# Side-chain replacements in a nanobody against a TfoX N-terminal domain-containing protein

The target is a TfoX N-terminal domain-containing protein from unclassified Candidatus Gracilibacteria.

Target sequence: MKNQFPAFLEYFYYDILRDEARFSVKKLFGEWGIFENDKIFAICHDGEIFFRKNKFLDQSQENQFFYFGKGKKVFLPYFRVDEDIFEDFELLEKYISASVENKI

Starting nanobody, numbered sequentially along the chain: QVQLQESGGGLVQPGGSLRLSCAASGLTLSDYAMGWFRQAPGKEREFVAMIIVMLDVIDYADSVKGRFTISRDNGKNTVYLQMDSLKPEDTAVYYCAANVFRFGLLYDPDDVDSWGQGTQVTVSS

The predicted pose of the binder on its target:
């Protein structure tokens, strides 16, 4: 197979973002990283998109991405977004810009 | 086999600056959490700074925030610690540390997979 994207990532990348000159994806351990001009702004895990920390996100712990490392939860500063933002390009652009520009 | 080689330590006056380097072999920085710990005489190794390269995640110990900056050069497979506004309390052996980030982060020295040999930083009053 030439492209092994998860179905939801394929939808997000090709149908929502739709700008291969500006955006790219790269496989990470068990996740996919989503980049604007070589700066990561989101990851995709199990059909969910988590944005790199920004002021627009619900930063509660239940929205925070984690994985298990050595039997312990490891939380990263990436937070689940409501898919409703994908249908509002102006709002999506604000989230992307905020994630790219934020210093963590 | 992962190998980490620190350099750049030395003697400096309070308020001065040093830049530590950690050259890595046997790993690709993008897959790793890379970082720095330090150990003063008679004390435990303590976290200083960490970078998860691929995820653009950086964190610092509170005692060094605003004074120290971690960075990397992927082409040289090297991580740096720029240390500014040095204080006598920063005197320690500084160790480069590395984990595959999926196995844990670099906050607890017991979780570290690979260490460098250490480089001495001395800030004389």
């Amino acid at each position: 197979m030439k492209n092994q994207f998860p179905a939801f990532l394929e939808y997000f990348y090709y149908d929502i973002l739709r700008d291969e000159a500006r955006f790219s994806v790269k496989k990470l351990f068990g996740e996919w990283g989503i980049f604007e001009n070589d700066k990561i702004f989101a990851i995709c895990h199990d059909g969910e998109i988590f944005f790199r920390k920004n002021k627009f996100l619900d930063q509660s712990q239940e929205n925070q991405f984690f994985y298990f490392g050595k039997g312990k939860k490891v939380f990263l500063p990436y937070f689940r977004v409501d898919e409703d933002i994908f249908e509002d390009f102006e709002l999506l652009e604000k989230y992307i810009s905020a994630s790219v520009e934020n210093k963590i | 086999q992962v190998q980490l080689q620190e350099s750049g330590g030395g003697l400096v006056q309070p308020g001065g600056s040093l830049r530590l380097s950690c050259a890595a072999s046997g790993l690709t920085l993008s897959d790793y959490a890379m970082g720095w710990f330090r150990q003063a005489p008679g004390k435990e190794r303590e976290f200083v700074a960490m970078i998860i390269v691929m995820l653009d995640v950086i964190d610092y110990a509170d005692s060094v925030k605003g004074r120290f900056t971690i960075s990397r050069d992927n082409g040289k497979n090297t991580v740096y610690l720029q240390m500014d506004s040095l204080k006598p309390e920063d005197t320690a052996v500084y160790y480069c540390a590395a984990n595959v980030f999926r196995f844990g982060l670099l906050y607890d020295p017991d979780d570290v997979d690979s260490w460098g040999q250490g480089t001495q930083v001395t800030v004389s009053s």

All structures and binding effects described here are computed predictions, not measurements.

1. L55N+D56N+D113Y. In the binder's CDR2, Leu55 packs against target Leu76 and Tyr78, and Asp56 forms a salt bridge with target Arg52. In CDR3, Asp113 pairs with target Lys70. The mutant is predicted to behave as a severely compromised binder relative to the start. It has no reliable pose, plausibly because a hydrophobic contact and two charge pairs are removed together.

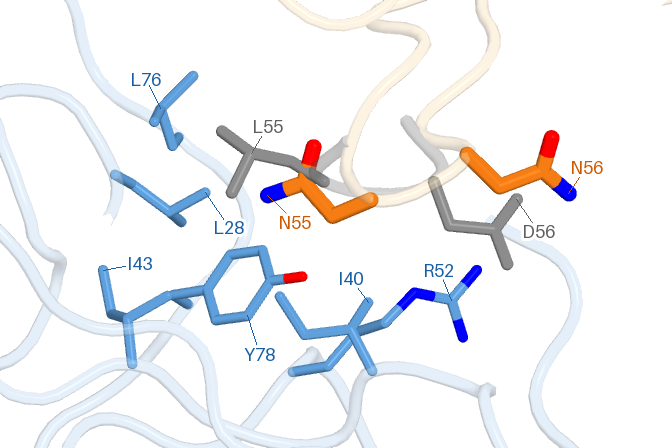
L55N+D56N laid onto the earlier pose near target Arg52, Leu76 and Tyr78, with old side chains gray, new ones orange and target residues blue. In every panel, a dashed line is a polar contact in that particular model; the discussion ignores those that don't recur across predictions.

2. D56S+F103D. Binder Asp56 pairs with target Arg52, while Phe103 in CDR3 rests against target Lys70. This mutant is predicted to bind the target better and becomes the running best. Ser56 keeps the packing and backbone hydrogen bond to Arg52 without the salt bridge, and binder Arg102 loses its bridge to target Glu31. Asp103 still touches Lys70. An acid may suit that positive neighbor, although no salt bridge appears between them.

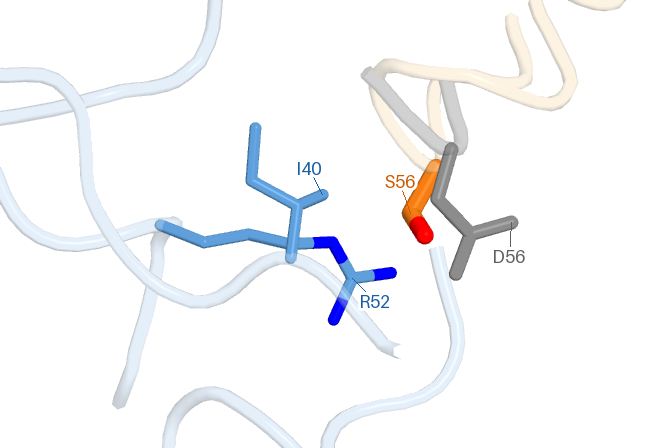
D56S beside target Ile40 and Arg52.

3. I58T+R102P+D103Y. Binder Ile58 grazes target Ile104, Arg102 packs against target Phe29 and hydrogen-bonds to its backbone, and Asp103 touches target Lys70. In the prediction, the change seems to hurt badly. No dependable pose emerges. Proline may restrict CDR3, and tyrosine removes the negative charge near Lys70, but their effects cannot be separated.

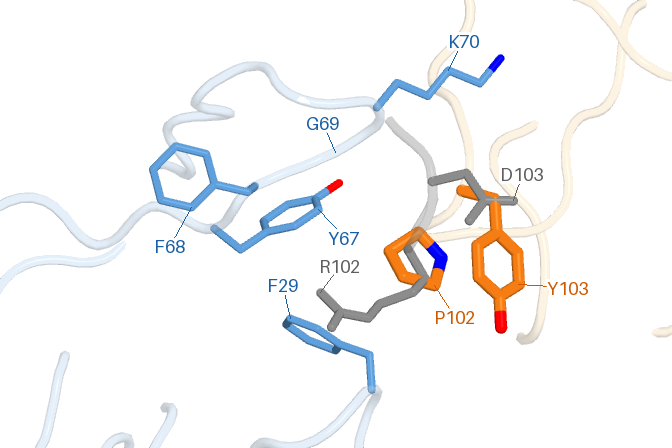
R102P+D103Y with target Phe29, Tyr67 and Lys70.

4. I58R+D103I. Binder Ile58 lies just within reach of target Ile104, and Asp103 sits against target Lys70. The mutant is modelled as a much poorer binder than the running best. Its placement is uncertain. Adding a positive charge and removing a negative one may be unfavorable at a site bearing arginine and lysines.

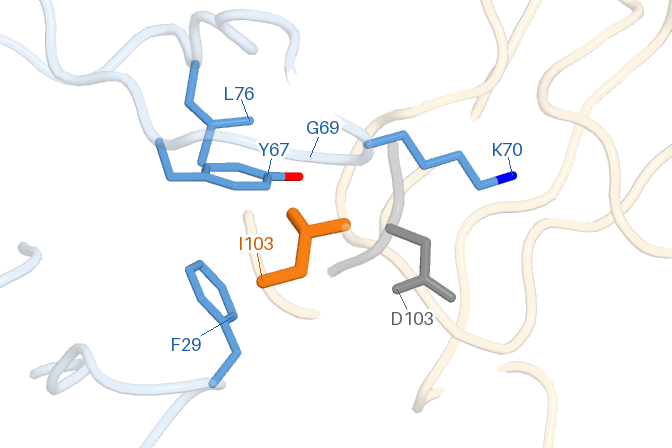
D103I laid onto the earlier pose, near target Tyr67, Gly69 and Lys70.

5. L55A+S56Q. Binder Leu55 contacts target Leu76 and makes a backbone hydrogen bond to target Tyr78, while Ser56 makes one to target Arg52. This mutant is expected to bind the target far worse. It yields no trustworthy pose. Alanine may be too small to cover Leu76, though the longer glutamine could also interfere.

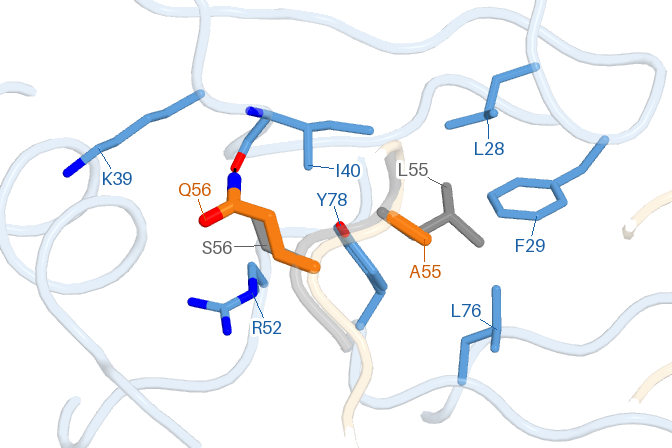
L55A+S56Q with target Arg52, Leu76 and Tyr78.

6. R102P+D113F. Binder Arg102 packs and hydrogen-bonds with target Phe29, and Asp113 pairs with target Lys70. The change seems to hurt predicted binding. Pro102 touches Phe29 and target Tyr67, gaining a backbone hydrogen bond to the latter as binder Phe101 loses its own. Phe113 finds no lasting partner. The lost salt bridge and rearranged loop contacts may both contribute.

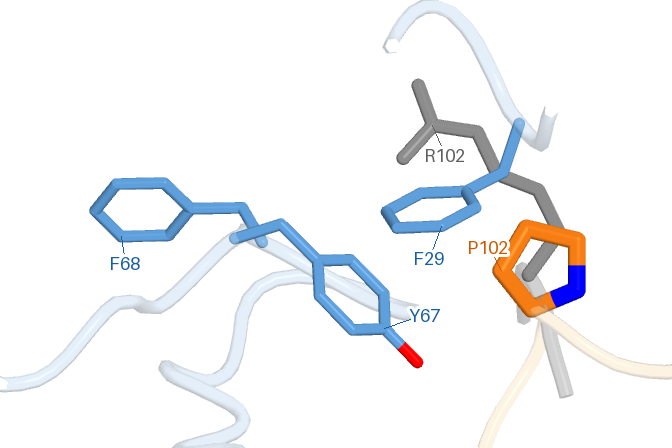
R102P beside target Phe29, Tyr67 and Phe68.

7. V57I+D113E. Binder Val57 in CDR2 lies against target Pro77, and Asp113 bridges to target Lys70. The mutant behaves as an improved binder in the prediction, and both replacements carry forward. Both contacts persist, although binder Asp108 loses a salt bridge to target Lys72. Each side chain keeps its chemistry and gains one carbon, which may improve its reach, but no new contact explains the gain.

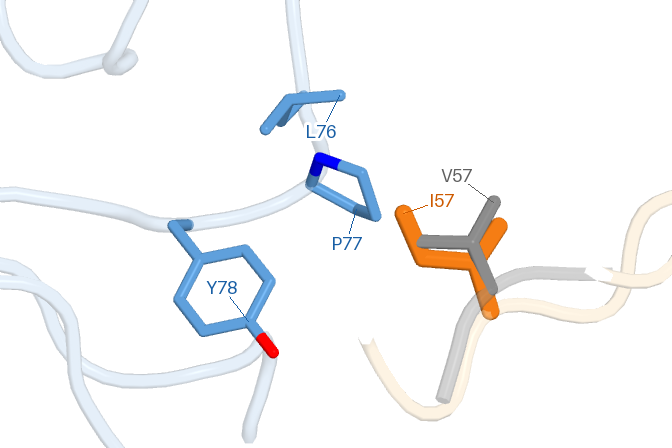
V57I with target Leu76, Pro77 and Tyr78.

8. F101L+R102W. Binder Phe101 and Arg102 both touch target Phe29, and the Phe101 backbone hydrogen-bonds to target Tyr67. This mutant is predicted to bind the target worse. Trp102 spreads across target Leu28, Phe29, Glu31, Phe65, Tyr67 and Leu76, whereas Leu101 makes no stable contact. The broad tryptophan contact apparently does not make up for disengaging position 101.

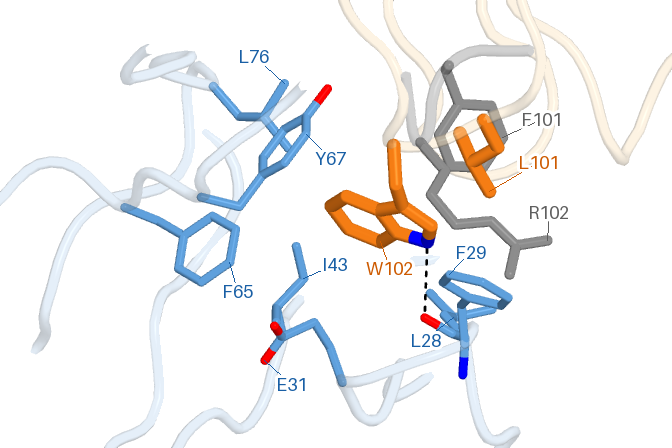
F101L+R102W among target Leu28, Phe29, Phe65 and Tyr67.

9. S56L+L105V+E113Y. Binder Ser56 contacts target Arg52, Leu105 in CDR3 covers target Val74 and Leu76, and Glu113 pairs with target Lys70. The change is computed to hurt greatly. Leu56 adds contacts with target Ile40 and Ile104, but Val105 and binder Leu55 both lose Leu76, and Tyr113 has no steady partner. Uncovering Leu76 and breaking the charge pair probably outweigh the added packing.

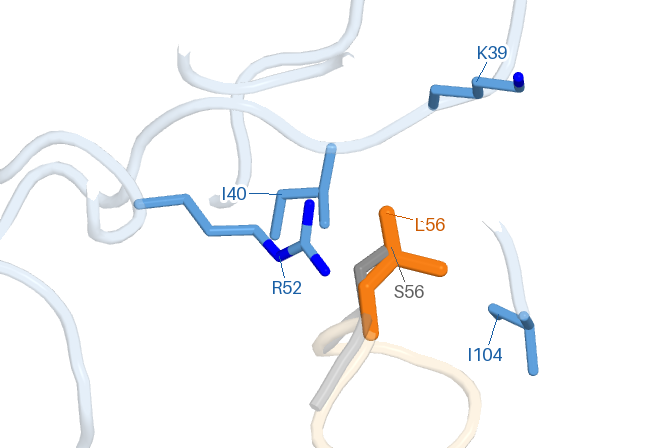
S56L with target Ile40, Arg52 and Ile104.

10. L55Y+I57W+D103E. Binder Leu55, Ile57 and Asp103 touch target Leu76, Pro77 and Lys70, respectively. The mutant is predicted to behave as a greatly weakened binder. It cannot be placed with confidence. Two large aromatic rings may crowd CDR2 against the target, although the longer acid could contribute too.

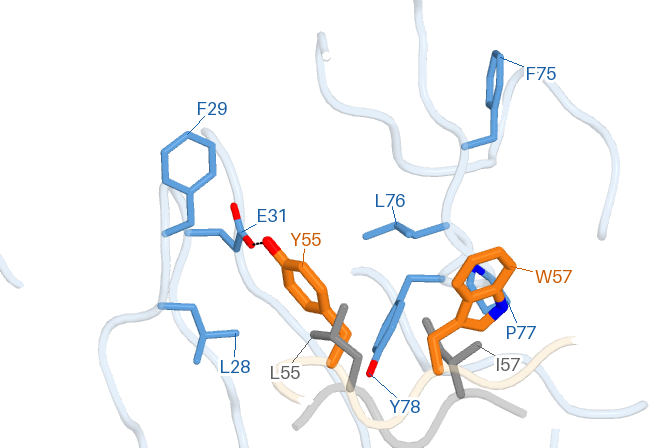
L55Y+I57W near target Leu76, Pro77 and Tyr78.

11. L55I+L105F. Both binder leucines contact target Leu76, and Leu105 also reaches target Val74. This mutant is expected to bind far worse than the running best. No reliable pose is found. Both replacements remain hydrophobic, which suggests that side-chain shape matters around Leu76.

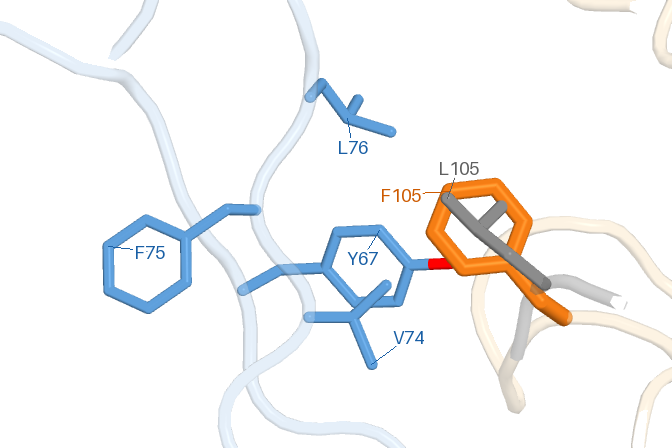
L105F beside target Val74, Phe75 and Leu76.

12. L55V+F101Y. Binder Leu55 packs against target Leu76, and Phe101 against target Phe29. In the model, the change seems to hurt. Val55 adds packing with target Tyr78 and Tyr101 with target Tyr67, while binder Met54 loses target Phe35. These contacts do not readily explain the decline, though burying the tyrosine hydroxyl could carry a cost.

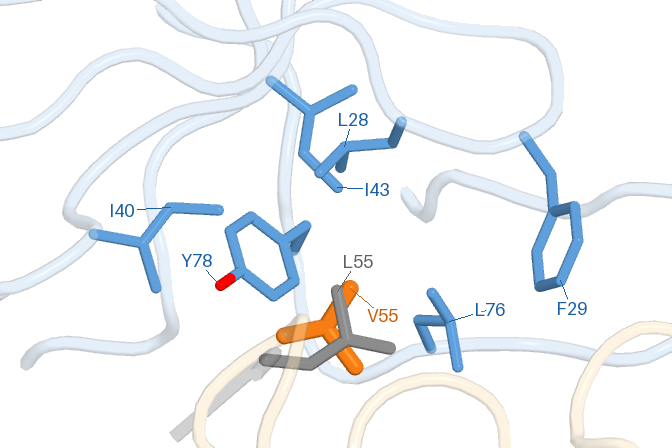
L55V with target Phe29, Leu76 and Tyr78.

13. I52V+L55V+S56D. Binder Ile52 has no steady target contact, Leu55 touches target Leu76, and Ser56 lies against target Arg52. The mutant is modelled as an improved binder and becomes the running best. Val55 contacts target Phe29, Leu76 and Tyr78, and Asp56 restores the Arg52 salt bridge. Binder Met54 gains Phe29, Ile57 gains Leu76, and Ile58 forms a backbone-to-backbone hydrogen bond with target Ile104. CDR2 appears to seat more closely, but no single replacement can take the credit, particularly as L55V also occurs in mutant 12.

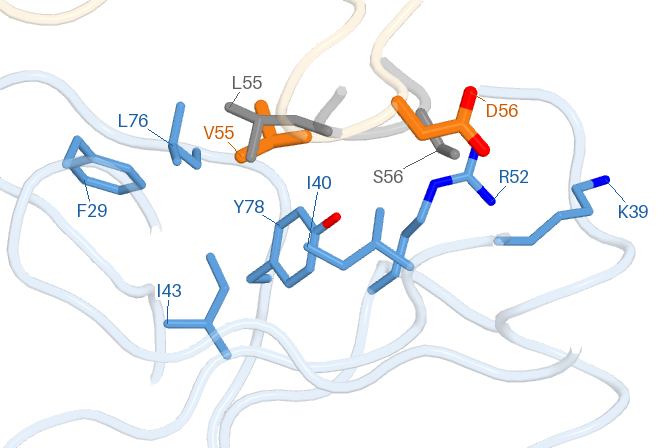
L55V+S56D with target Phe29, Arg52, Leu76 and Tyr78.

14. F101G+R102E. Binder Phe101 now packs among target Phe29, Tyr67 and Leu76, and Arg102 also touches Phe29. This mutant is predicted to bind the target much worse. Its pose is unresolved. Glycine removes the ring and probably loosens CDR3, while glutamate may be repelled by target Glu31.

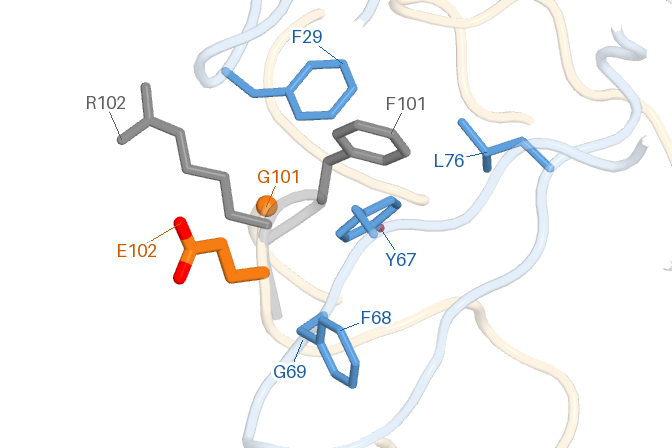
F101G+R102E laid onto the earlier pose, near target Phe29, Tyr67 and Leu76.

15. V55L+I57A. Binder Val55 contacts target Phe29, Leu76 and Tyr78, and Ile57 covers target Leu76 and Pro77. The change seems to hurt computed binding. Leu55 keeps the same partners, while Ala57 trades Leu76 for Tyr78. Binder Phe101 also loses Leu76, and Ile58 loses its hydrogen bond to target Ile104. These losses may outweigh the gains elsewhere, which include a salt bridge from binder Asp59 to target Lys53.

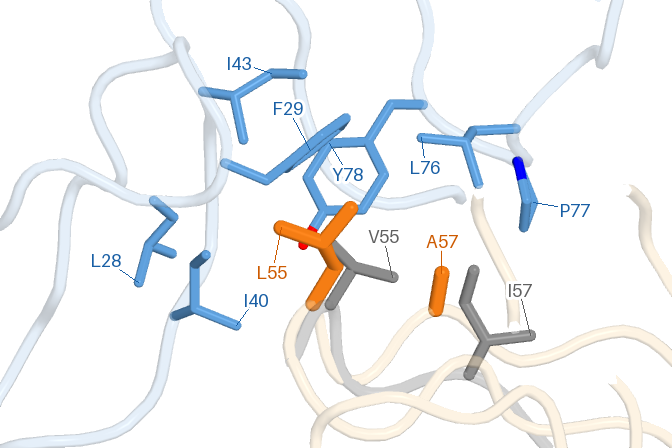
V55L+I57A with target Leu76, Pro77 and Tyr78.

16. F101Y+L105F. Binder Phe101 touches target Phe29, Tyr67 and Leu76, and Leu105 covers target Val74 and Leu76. The mutant is predicted to behave as a severely compromised binder. Phe105 retains both partners, but Tyr101 keeps only Tyr67, and the contacts that binder Met54, Ile57 and Ile58 gain in mutant 13 disappear. Extra bulk in CDR3 may therefore unseat CDR2 as well.

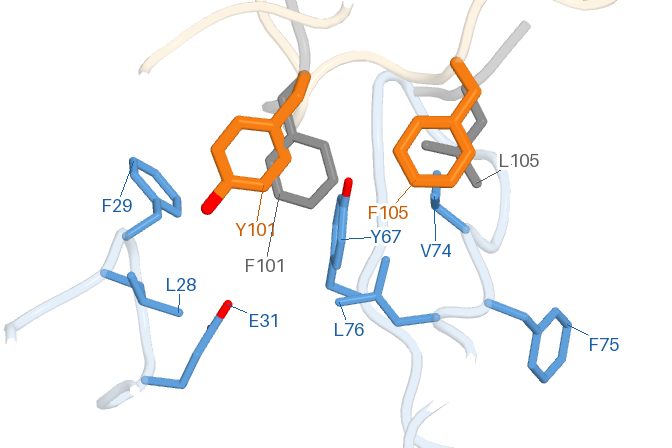
F101Y+L105F with target Phe29, Tyr67, Val74 and Leu76.

17. I57L+L105K. Binder Ile57 rests on target Leu76 and Pro77, and Leu105 on target Val74 and Leu76. This mutant is expected to bind the target far worse. No convincing pose results. Placing a charged lysine on a hydrophobic patch is a likely cause, though altered branching at binder position 57 may also matter.

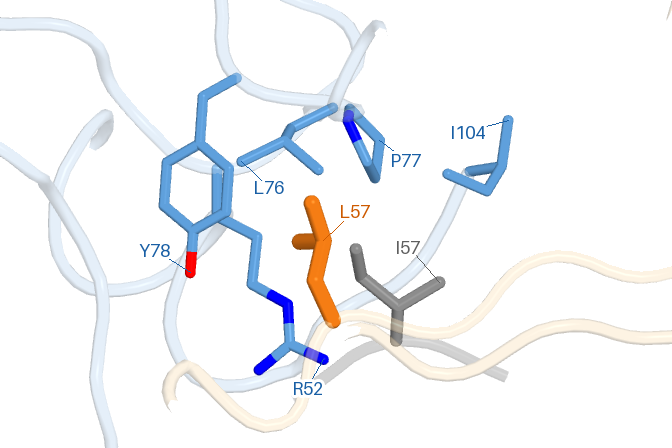
I57L beside target Leu76, Pro77 and Tyr78.

The overall best is mutant 13, which carries I52V+L55V+V57I+F103D+D113E relative to the start, with the original Asp56 restored. It is predicted to bind far better than the starting nanobody, and its modelled interface is of moderate confidence.

Final sequence: QVQLQESGGGLVQPGGSLRLSCAASGLTLSDYAMGWFRQAPGKEREFVAMIVVMVDIIDYADSVKGRFTISRDNGKNTVYLQMDSLKPEDTAVYYCAANVFRDGLLYDPDDVESWGQGTQVTVSS

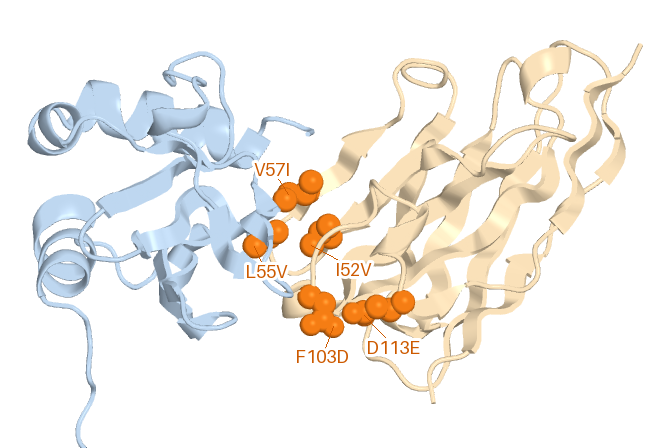
The final complex, with the target pale blue, the binder pale orange and side chains that differ from the start as orange spheres.

The predictions favor a closely fitted hydrophobic center around target Phe29 and Leu76. In the binder's CDR2, this means Met54 against target Leu28 and Phe29, a compact aliphatic residue at 55 (valine in the best combination), and isoleucine at 57 over target Leu76 and Pro77. In CDR3, it means phenylalanine at 101 and leucine at 105. Every mutant that alters either fares worse, although each also carries another replacement.

Around this center, the predictions favor acidic binder residues facing the target's basic ones: Asp56 with Arg52, Asp111 with Lys72, and Asp103 and Glu113 with Lys70. Serine is also tolerated at 56. Backbone hydrogen bonds from binder positions 55, 56, 58 and 101 complete the interface. The predictions disfavor combinations that put large rings at 55, 57 or 105, shrink the central side chains to alanine or glycine, make them polar or charged, replace Arg102, or exchange the acid at 113 for an aromatic residue.